Side-chain replacements in an antibody Fv designed against a bacterial cytoplasmic protein

The target was a bacterial cytoplasmic protein with the sequence: MEKKILFYGMTKEKMCFNHILLNALDLSEAGFEVKIIFEGGSVTLVENFEKENTGPYKKVKEKGLIAGICFACSKALGVLEANEKSGLPLLNDMMGHAGIKKYAEEGYEIISM

The starting antibody Fv, numbered sequentially along each chain, was: VH: QVQLQESGPGLVKPSETLSLTCTVSGFKAKDVRIHWVRQAPGKGLEWLGVIFSKGKTLYNTPFTSRLTISVDTSKNQFSLKLSSVTAADTAVYYCARRRDFAFAHWGQGTLVTVSS VL: EIVLTQSPDFQSVTPKEKVTITCRASQSVQRQLHWYQQKPDQSPKLLIKHANELESGIPSRFSGSGSGTDFTLTINSLEAEDAATYYCQQGETSVSTFGQGTKLEIK

Backbone model:
């Protein structure tokens, strides 16, 4: 079954977020349409992933699977400038935060971690 | 291997409804996501719409009032209806399977001519 | 609505030449930009997905690059069989958008 999957990534734990990245690649190879949002504390992981630029993160970004990073969380947690340098969208459609409404309306299965 | 086959009337009179089917083989219709795309003679590709697994549809904005996309899982077929057609609706109509954001599988297309 | 604008609309080309086709998006599509080849009376054929990922069975003379709004399809040594119309498509949104096409003809 060809499904649409959104990973709404909340965890600030890099090891746990790495599993989101690995699942995204595995599902993408199976033909699923996958998107990842960096929300909540996970917005603090992006700078480190960008500096390493290795393994799953690099592949996920090259495949265009990252929908973006929460703008408001980036600002609140002091990483806005670093996240702007990533070249990834800063999402603010839900009162400055990254919302899931359009994904729910478009038939995405939402996985929050 | 997935195969997609469009079929339709060939000729439709102005103001009438254009009706097409897309038959899926190799997979069940419930397990694939099919989009409709058309191409007027000498023109580019124009995306029309999609039906999702739960029956929700999404249409290209200019077509929202005239377009109906549906699926019949018992016949393994997708259907497209476009009402109130004009000569501008003359085109080759394709069904295409979208996987991983891209259209890797296309039907052969069926030409529909709108003419008196 | 995301508009994709290709350049050029038409190009007359000589075999063995390097050919470059561009696609510009009105807003960022990140890496969800895909390239298709269409020969007369045929369905479109996917060449490249995610801006630079070559599809299985596509000759290595085809390559893609870009991210965000500016994308390029390159044919590094044109062969006669490459005479066709080329389209870009964005998949960032659920409403897919195609560029207007670029027709390549052999001189």
């Amino acid at each position: 079954m060809e499904k649409k999957i959104l990973f709404y990534g909340m965890t600030k734990e890099k090891m746990c977020f790495n599993h989101i990245l690995l699942n995204a690649l595995d599902l993408s190879e199976a033909g699923f349409e996958v998107k990842i949002i960096f929300e909540g504390g996970s917005v603090t992981l992006v700078e480190n992933f960008e500096k390493e630029n290795t393994g799953p993160y690099k592949k996920v970004k090259e495949k265009g699977l990252i929908a973006g990073i929460c703008f408001a969380c980036s600002k609140a947690l002091g990483v806005l400038e670093a996240n702007e340098k990533s070249g990834l969208p800063l999402l603010n459609d839900m009162m400055g935060h990254a919302g899931i409404k359009k994904y729910a309306e478009e038939g995405y299965e939402i996985i929050s971690m | 291997q997935v195969q997609l086959q469009e079929s339709g009337p060939g000729l439709v009179k102005p103001s009438e409804t254009l009706s097409l089917t897309c038959t899926v083989s190799g997979f069940k219709a419930k397990d694939v996501r099919i989009h409709w795309v058309r191409q007027a003679p000498g023109k580019g590709l124009e995306w029309l719409g999609v039906i999702f697994s739960k029956g929700k549809t999404l249409y290209n904005t200019p077509f929202t009032s005239r377009l109906t996309i549906s699926v019949d899982t018992s016949k393994n077929q997708f259907s497209l209806k476009l009402s109130s057609v004009t000569a501008a609706d003359t085109a080759v109509y394709y069904c295409a399977r979208r996987r991983d954001f891209a259209f890797a599988h296309w039907g052969q297309g069926t030409l529909v001519t709108v003419s008196s | 609505e995301i508009v994709l604008t290709q350049s050029p609309d038409f190009q007359s080309v000589t075999p063995k030449e390097k050919v470059t086709i561009t696609c510009r998006a009105s807003q960022s599509v990140q890496r969800q930009l895909h390239w298709y080849q269409q020969k007369p009376d045929q369905s479109p054929k996917l060449l490249i997905k995610h801006a630079n990922e070559l599809e299985s069975g596509i000759p290595s003379r085809f390559s893609g690059s870009g991210s965000g709004t500016d994308f390029t399809l390159t044919i590094n040594s044109l062969e006669a069989e490459d005479a066709a119309t080329y389209y870009c498509q964005q998949g960032e949104t659920s409403v897919s958008t195609f560029g207007q096409g670029t027709k390549l003809e052999i001189k």

All structures and binding effects described here were inferred by computation, and none was observed experimentally.

The first mutant, heavy-chain R97E in CDR-H3, was predicted to bind more tightly than its parent, the starting design. Arg97 had formed a salt bridge with target Glu2, whereas Glu97 made no stable contact. Target Glu2 also lost its contacts with heavy-chain Asp31 and Arg99 and instead hydrogen-bonded to the backbone and side chain of heavy-chain Ser53. Elsewhere, light-chain Glu53 came close to the like-charged target Glu29. The charge reversal may have steered Glu2 toward a more suitable site on CDR-H2. This mutant became the parent.

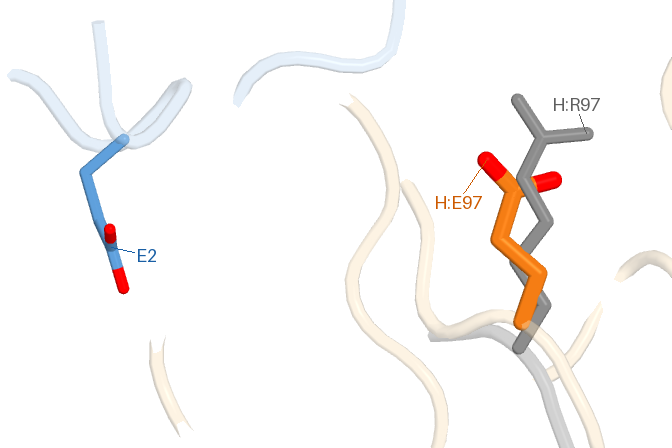
Heavy-chain R97E beside target Glu2, with the old side chain in gray, the new one in orange and the target residue in blue. Only one of the repeated predictions is pictured each time, with dashes for its possible hydrogen bonds; the text goes by what most predictions agree on, which may be fewer bonds.

With heavy-chain R33K and light-chain Q30L and S94R in place, predicted binding was far weaker than for the parent. Heavy-chain Arg33 had rested against target Lys4 and paired with target Glu33. In the light chain, Gln30 had hydrogen-bonded to the backbone of target Ile66 and touched Pro89, while Ser94 had hydrogen-bonded to target Glu106. The mutant could not be placed reliably on the target, and this comparison alone could not divide the loss among the replacements.

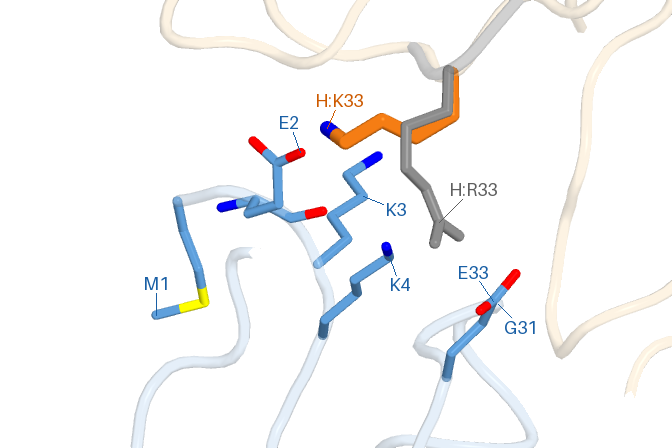
Heavy-chain R33K overlaid on the parent pose, with target Met1, Glu2, Lys3, Lys4, Gly31 and Glu33.

There was reason to expect that combining heavy-chain F52H and F101V with light-chain E92D would make binding much weaker. In the parent, heavy-chain Phe52 lay against target Glu2, and Phe101 covered the target strand from Glu33 to Lys35, its backbone hydrogen-bonded to Glu33. Light-chain Glu92 formed a salt bridge with target Lys35. No dependable complex emerged for the mutant. Each new side chain was smaller, so lost packing or reach was plausible, although no replacement was tested separately.

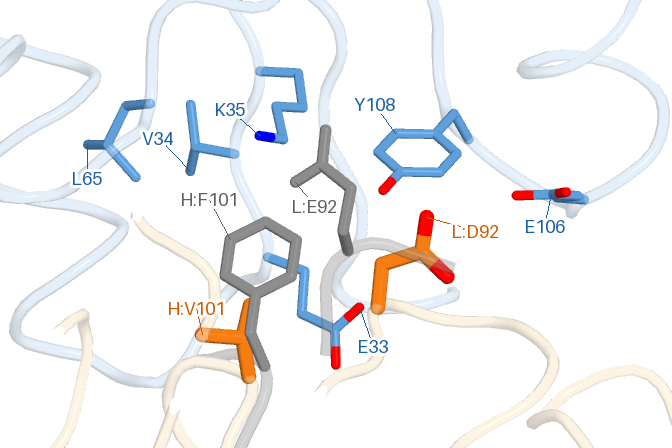
Heavy-chain F101V and light-chain E92D overlaid on the parent pose, with target Glu33, Val34, Lys35, Leu65, Glu106 and Tyr108.

The next replacement was light-chain N52S in CDR-L2. Relative to the parent, the computed affinity was raised. Neither Asn52 nor Ser52 touched the target consistently, so the contacts did not explain the gain. N52S was carried forward alongside heavy-chain R97E.

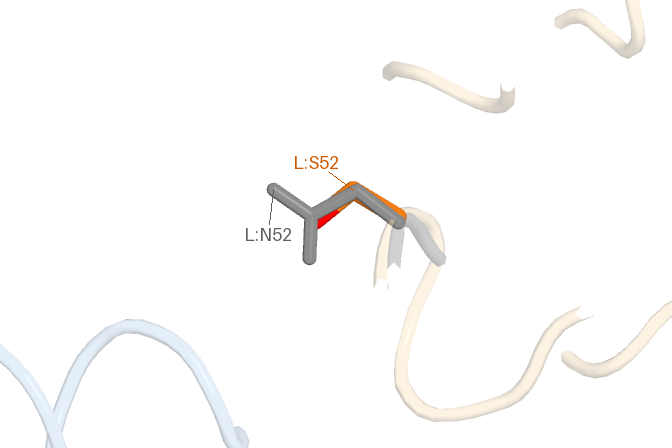
Light-chain N52S, with no target residue near enough to be drawn.

Set against the new parent, the light-chain R31K mutant was predicted to bind about equally well. Arg31, in CDR-L1, had packed against target Glu62 and Gly64 at the end of a helix and hydrogen-bonded to the Glu62 backbone. Lys31 kept the packing without that bond, and light-chain Ser94 lost its bond to target Glu106. A long, positively charged side chain thus appeared sufficient at position 31. The parent retained arginine.

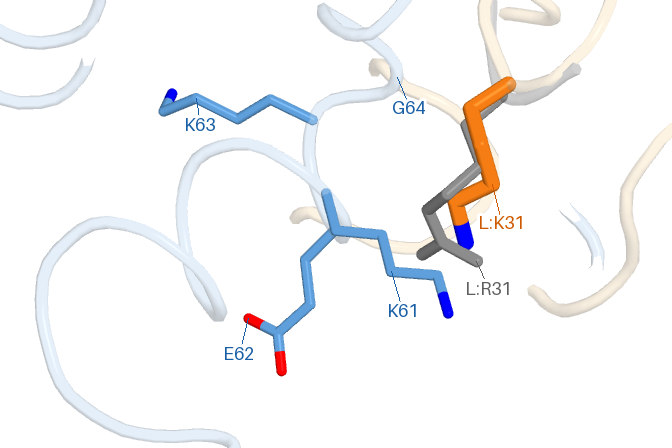
Light-chain R31K with target Lys61, Glu62, Lys63 and Gly64.

With light-chain E53Q in CDR-L2, modelled binding was far weaker than for the parent. Glu53 had formed a salt bridge with Lys63 on a target helix, and the mutant had no trustworthy binding orientation. Glutamine is nearly the same size as glutamate but neutral, which suggested that the negative charge was what mattered here.

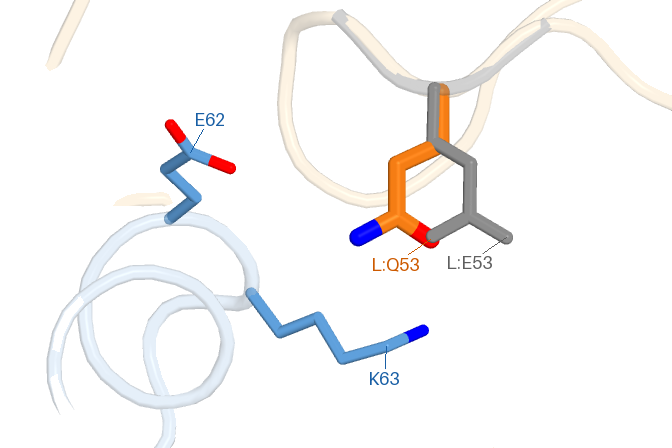
Light-chain E53Q overlaid on the parent pose, with target Glu62 and Lys63.

Light-chain S94R, now made alone, was expected to weaken binding greatly. Ser94, in CDR-L3, had hydrogen-bonded to target Lys4 and Glu106, while the mutant complex was too uncertain for new contacts to be assigned. Arginine might have paired with Glu106, but it was probably too large for the site and would have brought positive charge near Lys4. This replacement could have been enough to account for the loss in the earlier mutant that contained it.

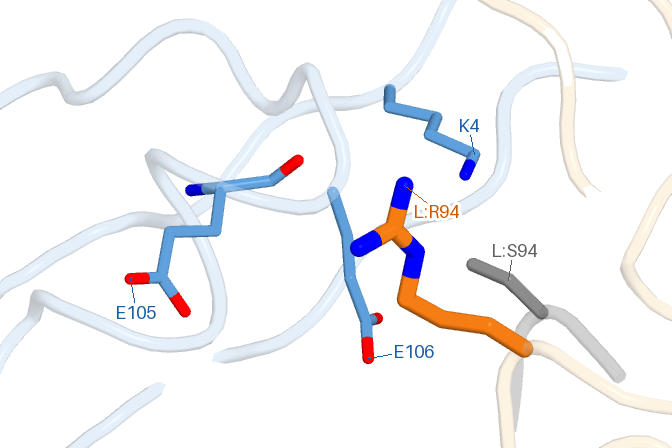
Light-chain S94R overlaid on the parent pose, with target Lys4, Glu105 and Glu106.

In the case of heavy-chain R99Y, predicted affinity fell far below that of the parent. Arg99, in CDR-H3, had hydrogen-bonded to the backbone of target Ala30 and lain against Gly31, despite the nearby positive charge of target Lys3. Tyr99 instead contacted target Glu33, and the Fv adopted a different orientation. Arginine suits the exposed carbonyl groups at the end of a helix, and that interaction may have helped to position the loop.

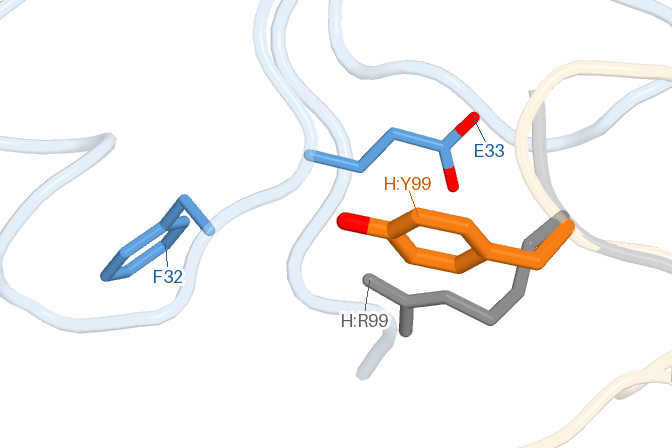
Heavy-chain R99Y with target Phe32 and Glu33, the parent overlaid on the mutant pose.

Compared with the parent, the light-chain S94W mutant was computed to bind more weakly. Trp94 kept a hydrogen bond to target Glu106 and added packing against it, but lacked the bond that serine made to target Lys4. Together with the arginine result, this suggested that a small polar side chain fitted best between these two target residues.

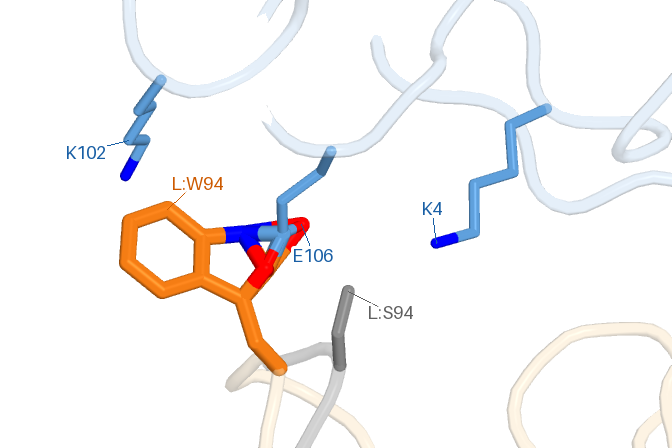
Light-chain S94W with target Lys4, Lys102 and Glu106.

With heavy-chain I34L and S53M and light-chain V95S in place, predicted binding was stronger than for the parent. Met53, in CDR-H2, gave up the side-chain hydrogen bond of serine to target Glu2, kept the backbone bond and packed against target Glu2 and Lys3. The backbone of heavy-chain Lys54 also gained a bond to Glu2. Hydrogen bonds were lost between heavy-chain Lys56 and the target Glu105 backbone, and between light-chain Ser94 and target Glu106. Heavy-chain position 34 and light-chain position 95 had no persistent target contact before or after. A closer fit to the target's N-terminal segment was a plausible cause, but the gain could not be credited to any single replacement. All three entered the parent.

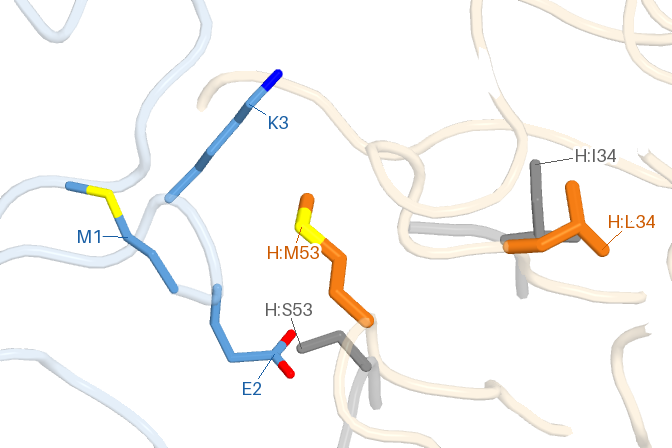
Heavy-chain S53M and I34L with target Met1, Glu2 and Lys3.

There was reason to expect much weaker binding from heavy-chain R98N combined with light-chain H50K and S94N. Heavy-chain Arg98 had formed a salt bridge with target Glu33. Light-chain His50 had packed against target Lys63 and hydrogen-bonded to its backbone, and light-chain Ser94 had bonded to target Lys4. The mutant gave no reliable pose. Removing a partner for Glu33 or placing a positive charge beside Lys63 could each have been costly, but the individual effects were unresolved.

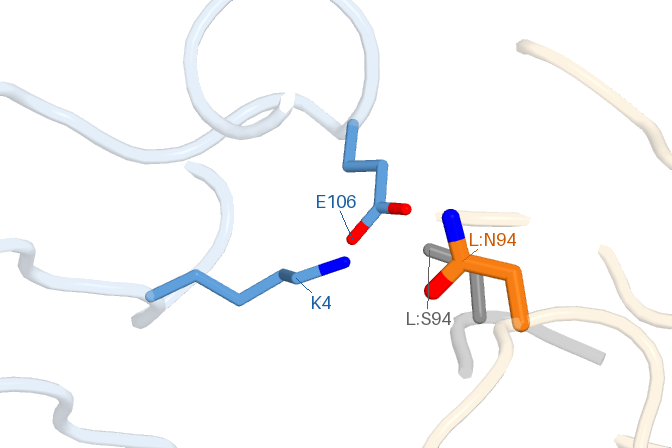
Light-chain S94N overlaid on the parent pose, with target Lys4 and Glu106.

Heavy-chain K56R, in CDR-H2, was considered next. Relative to the parent, modelled affinity was sharply lowered. Lys56 had no stable target contact in this parent, whereas Arg56 formed a salt bridge with target Glu105, and heavy-chain Phe52 no longer lay against target Glu2. The new pairing may have drawn the loop away from the N-terminal segment, illustrating how an added contact can come at the expense of an existing one.

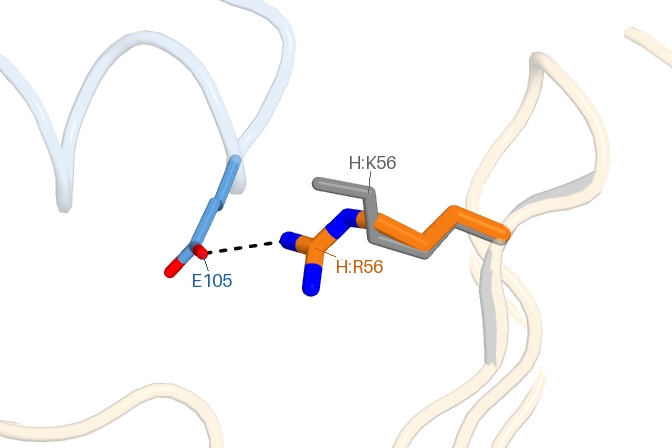
Heavy-chain K56R with target Glu105, the parent overlaid on the mutant pose.

Against the same parent, the heavy-chain R99W mutant was predicted to bind far more weakly. Arg99 had engaged the target Ala30 backbone and Gly31, but with tryptophan the Fv could not be positioned with confidence. As with tyrosine, a rigid aromatic group seemed a poor substitute for a long, flexible hydrogen-bond donor.

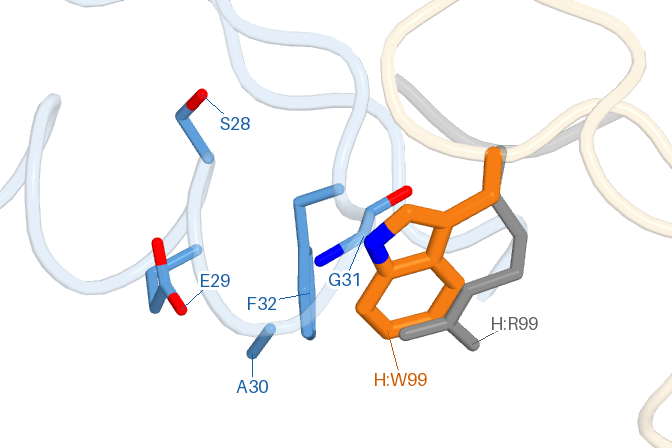
Heavy-chain R99W overlaid on the parent pose, with target Ser28, Glu29, Ala30, Gly31 and Phe32.

With heavy-chain K54R in place, computed binding was about the same as for the parent. Both residues hydrogen-bonded to target Glu2 through their backbone, and arginine added packing against it. The tolerance was consistent with a contact that depended mainly on the main chain. Lysine was retained.

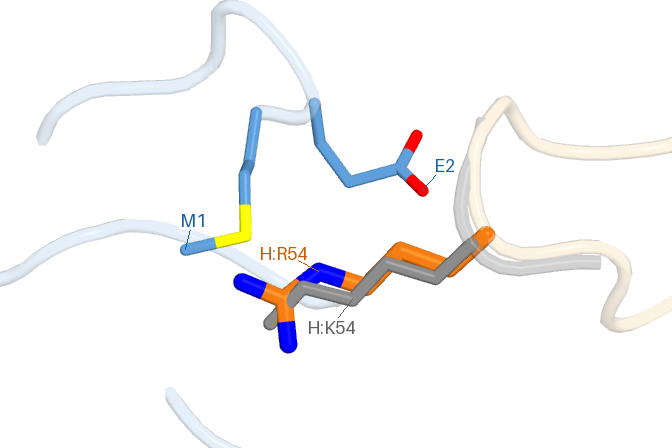
Heavy-chain K54R with target Met1 and Glu2.

Heavy-chain F52L was expected to make binding much weaker. Phe52 had rested on target Glu2, whereas Leu52 contacted target Glu105. As in the K56R mutant, contact with Glu105 appeared while packing on Glu2 disappeared. Hydrophobicity alone was apparently insufficient, and the broad face of the ring may have been needed to support Glu2.

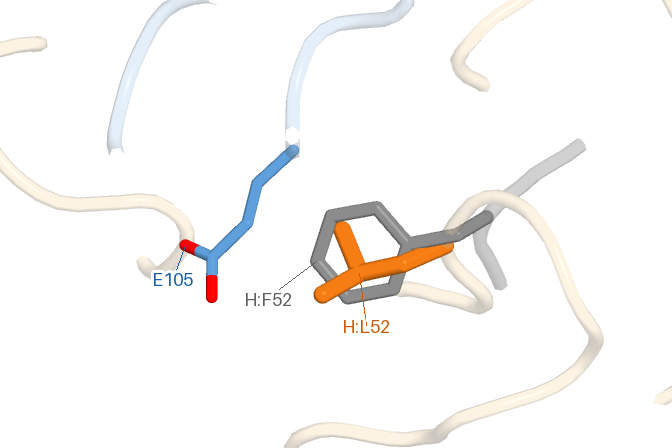
Heavy-chain F52L with target Glu105, the parent overlaid on the mutant pose.

For light-chain Q30L on its own, predicted affinity was greatly lowered relative to the parent. Gln30, in CDR-L1, had hydrogen-bonded to the backbone of target Ile66 and packed against target Pro89, both in loops. The placement of the mutant was uncertain. Leucine could in principle pack against proline, but its side chain cannot form hydrogen bonds, which pointed to the amide as the important feature.

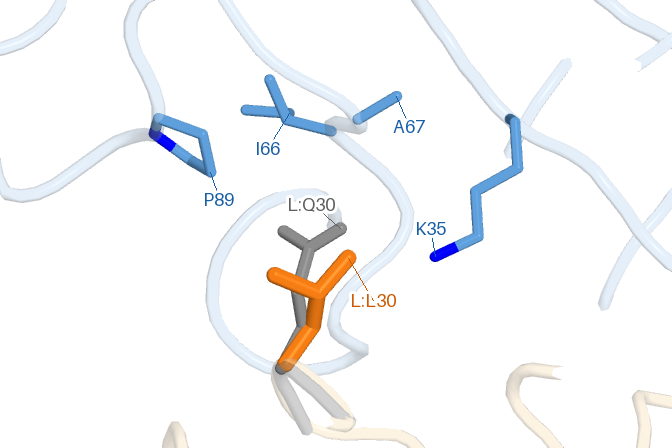
Light-chain Q30L overlaid on the parent pose, with target Lys35, Ile66, Ala67 and Pro89.

The best design overall carried heavy-chain I34L, S53M and R97E with light-chain N52S and V95S. It was predicted to bind far more strongly than the starting Fv, and its interface was modelled with confidence.

Its sequence was: VH: QVQLQESGPGLVKPSETLSLTCTVSGFKAKDVRLHWVRQAPGKGLEWLGVIFMKGKTLYNTPFTSRLTISVDTSKNQFSLKLSSVTAADTAVYYCAERRDFAFAHWGQGTLVTVSS VL: EIVLTQSPDFQSVTPKEKVTITCRASQSVQRQLHWYQQKPDQSPKLLIKHASELESGIPSRFSGSGSGTDFTLTINSLEAEDAATYYCQQGETSSSTFGQGTKLEIK

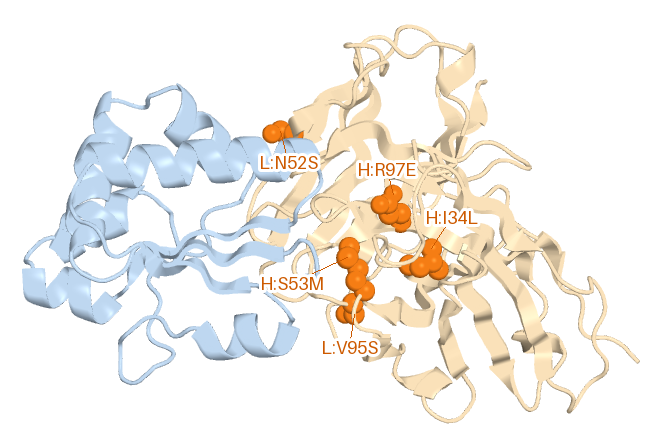
The final complex, with the target in pale blue, the Fv in pale orange and the side chains that differ from the start as orange spheres.

Taken together, the predictions favored a heavy chain that held target Glu2 and Lys3 with CDR-H2, using an aromatic ring at position 52 and backbone hydrogen bonds from positions 53 and 54. Methionine at 53 was supported only as part of a combination. In CDR-H3, they favored glutamate over arginine at 97, and arginine at 99 to reach the target Ala30 backbone. Heavy-chain Arg33 and Arg98 paired with target Glu33, Asp100 bonded to target Ser28 and Gly31, and Phe101 covered the adjoining target strand, although none of these was varied alone.

In the light chain, the predictions favored an amide at 30 for the target Ile66 backbone, a negative charge at 53 for target Lys63 and a small hydroxyl side chain at 94 beside target Lys4. Light-chain Gln32 and His50 added bonds to the target backbone around Lys63, and Glu92 paired with target Lys35. Lysine and arginine served about equally at light-chain 31 and heavy-chain 54. The changes to avoid, on these predictions, were aromatic residues at heavy-chain 99, leucine at heavy-chain 52 or light-chain 30, bulk at light-chain 94, loss of charge at light-chain 53 and arginine at heavy-chain 56, despite the salt bridge it added.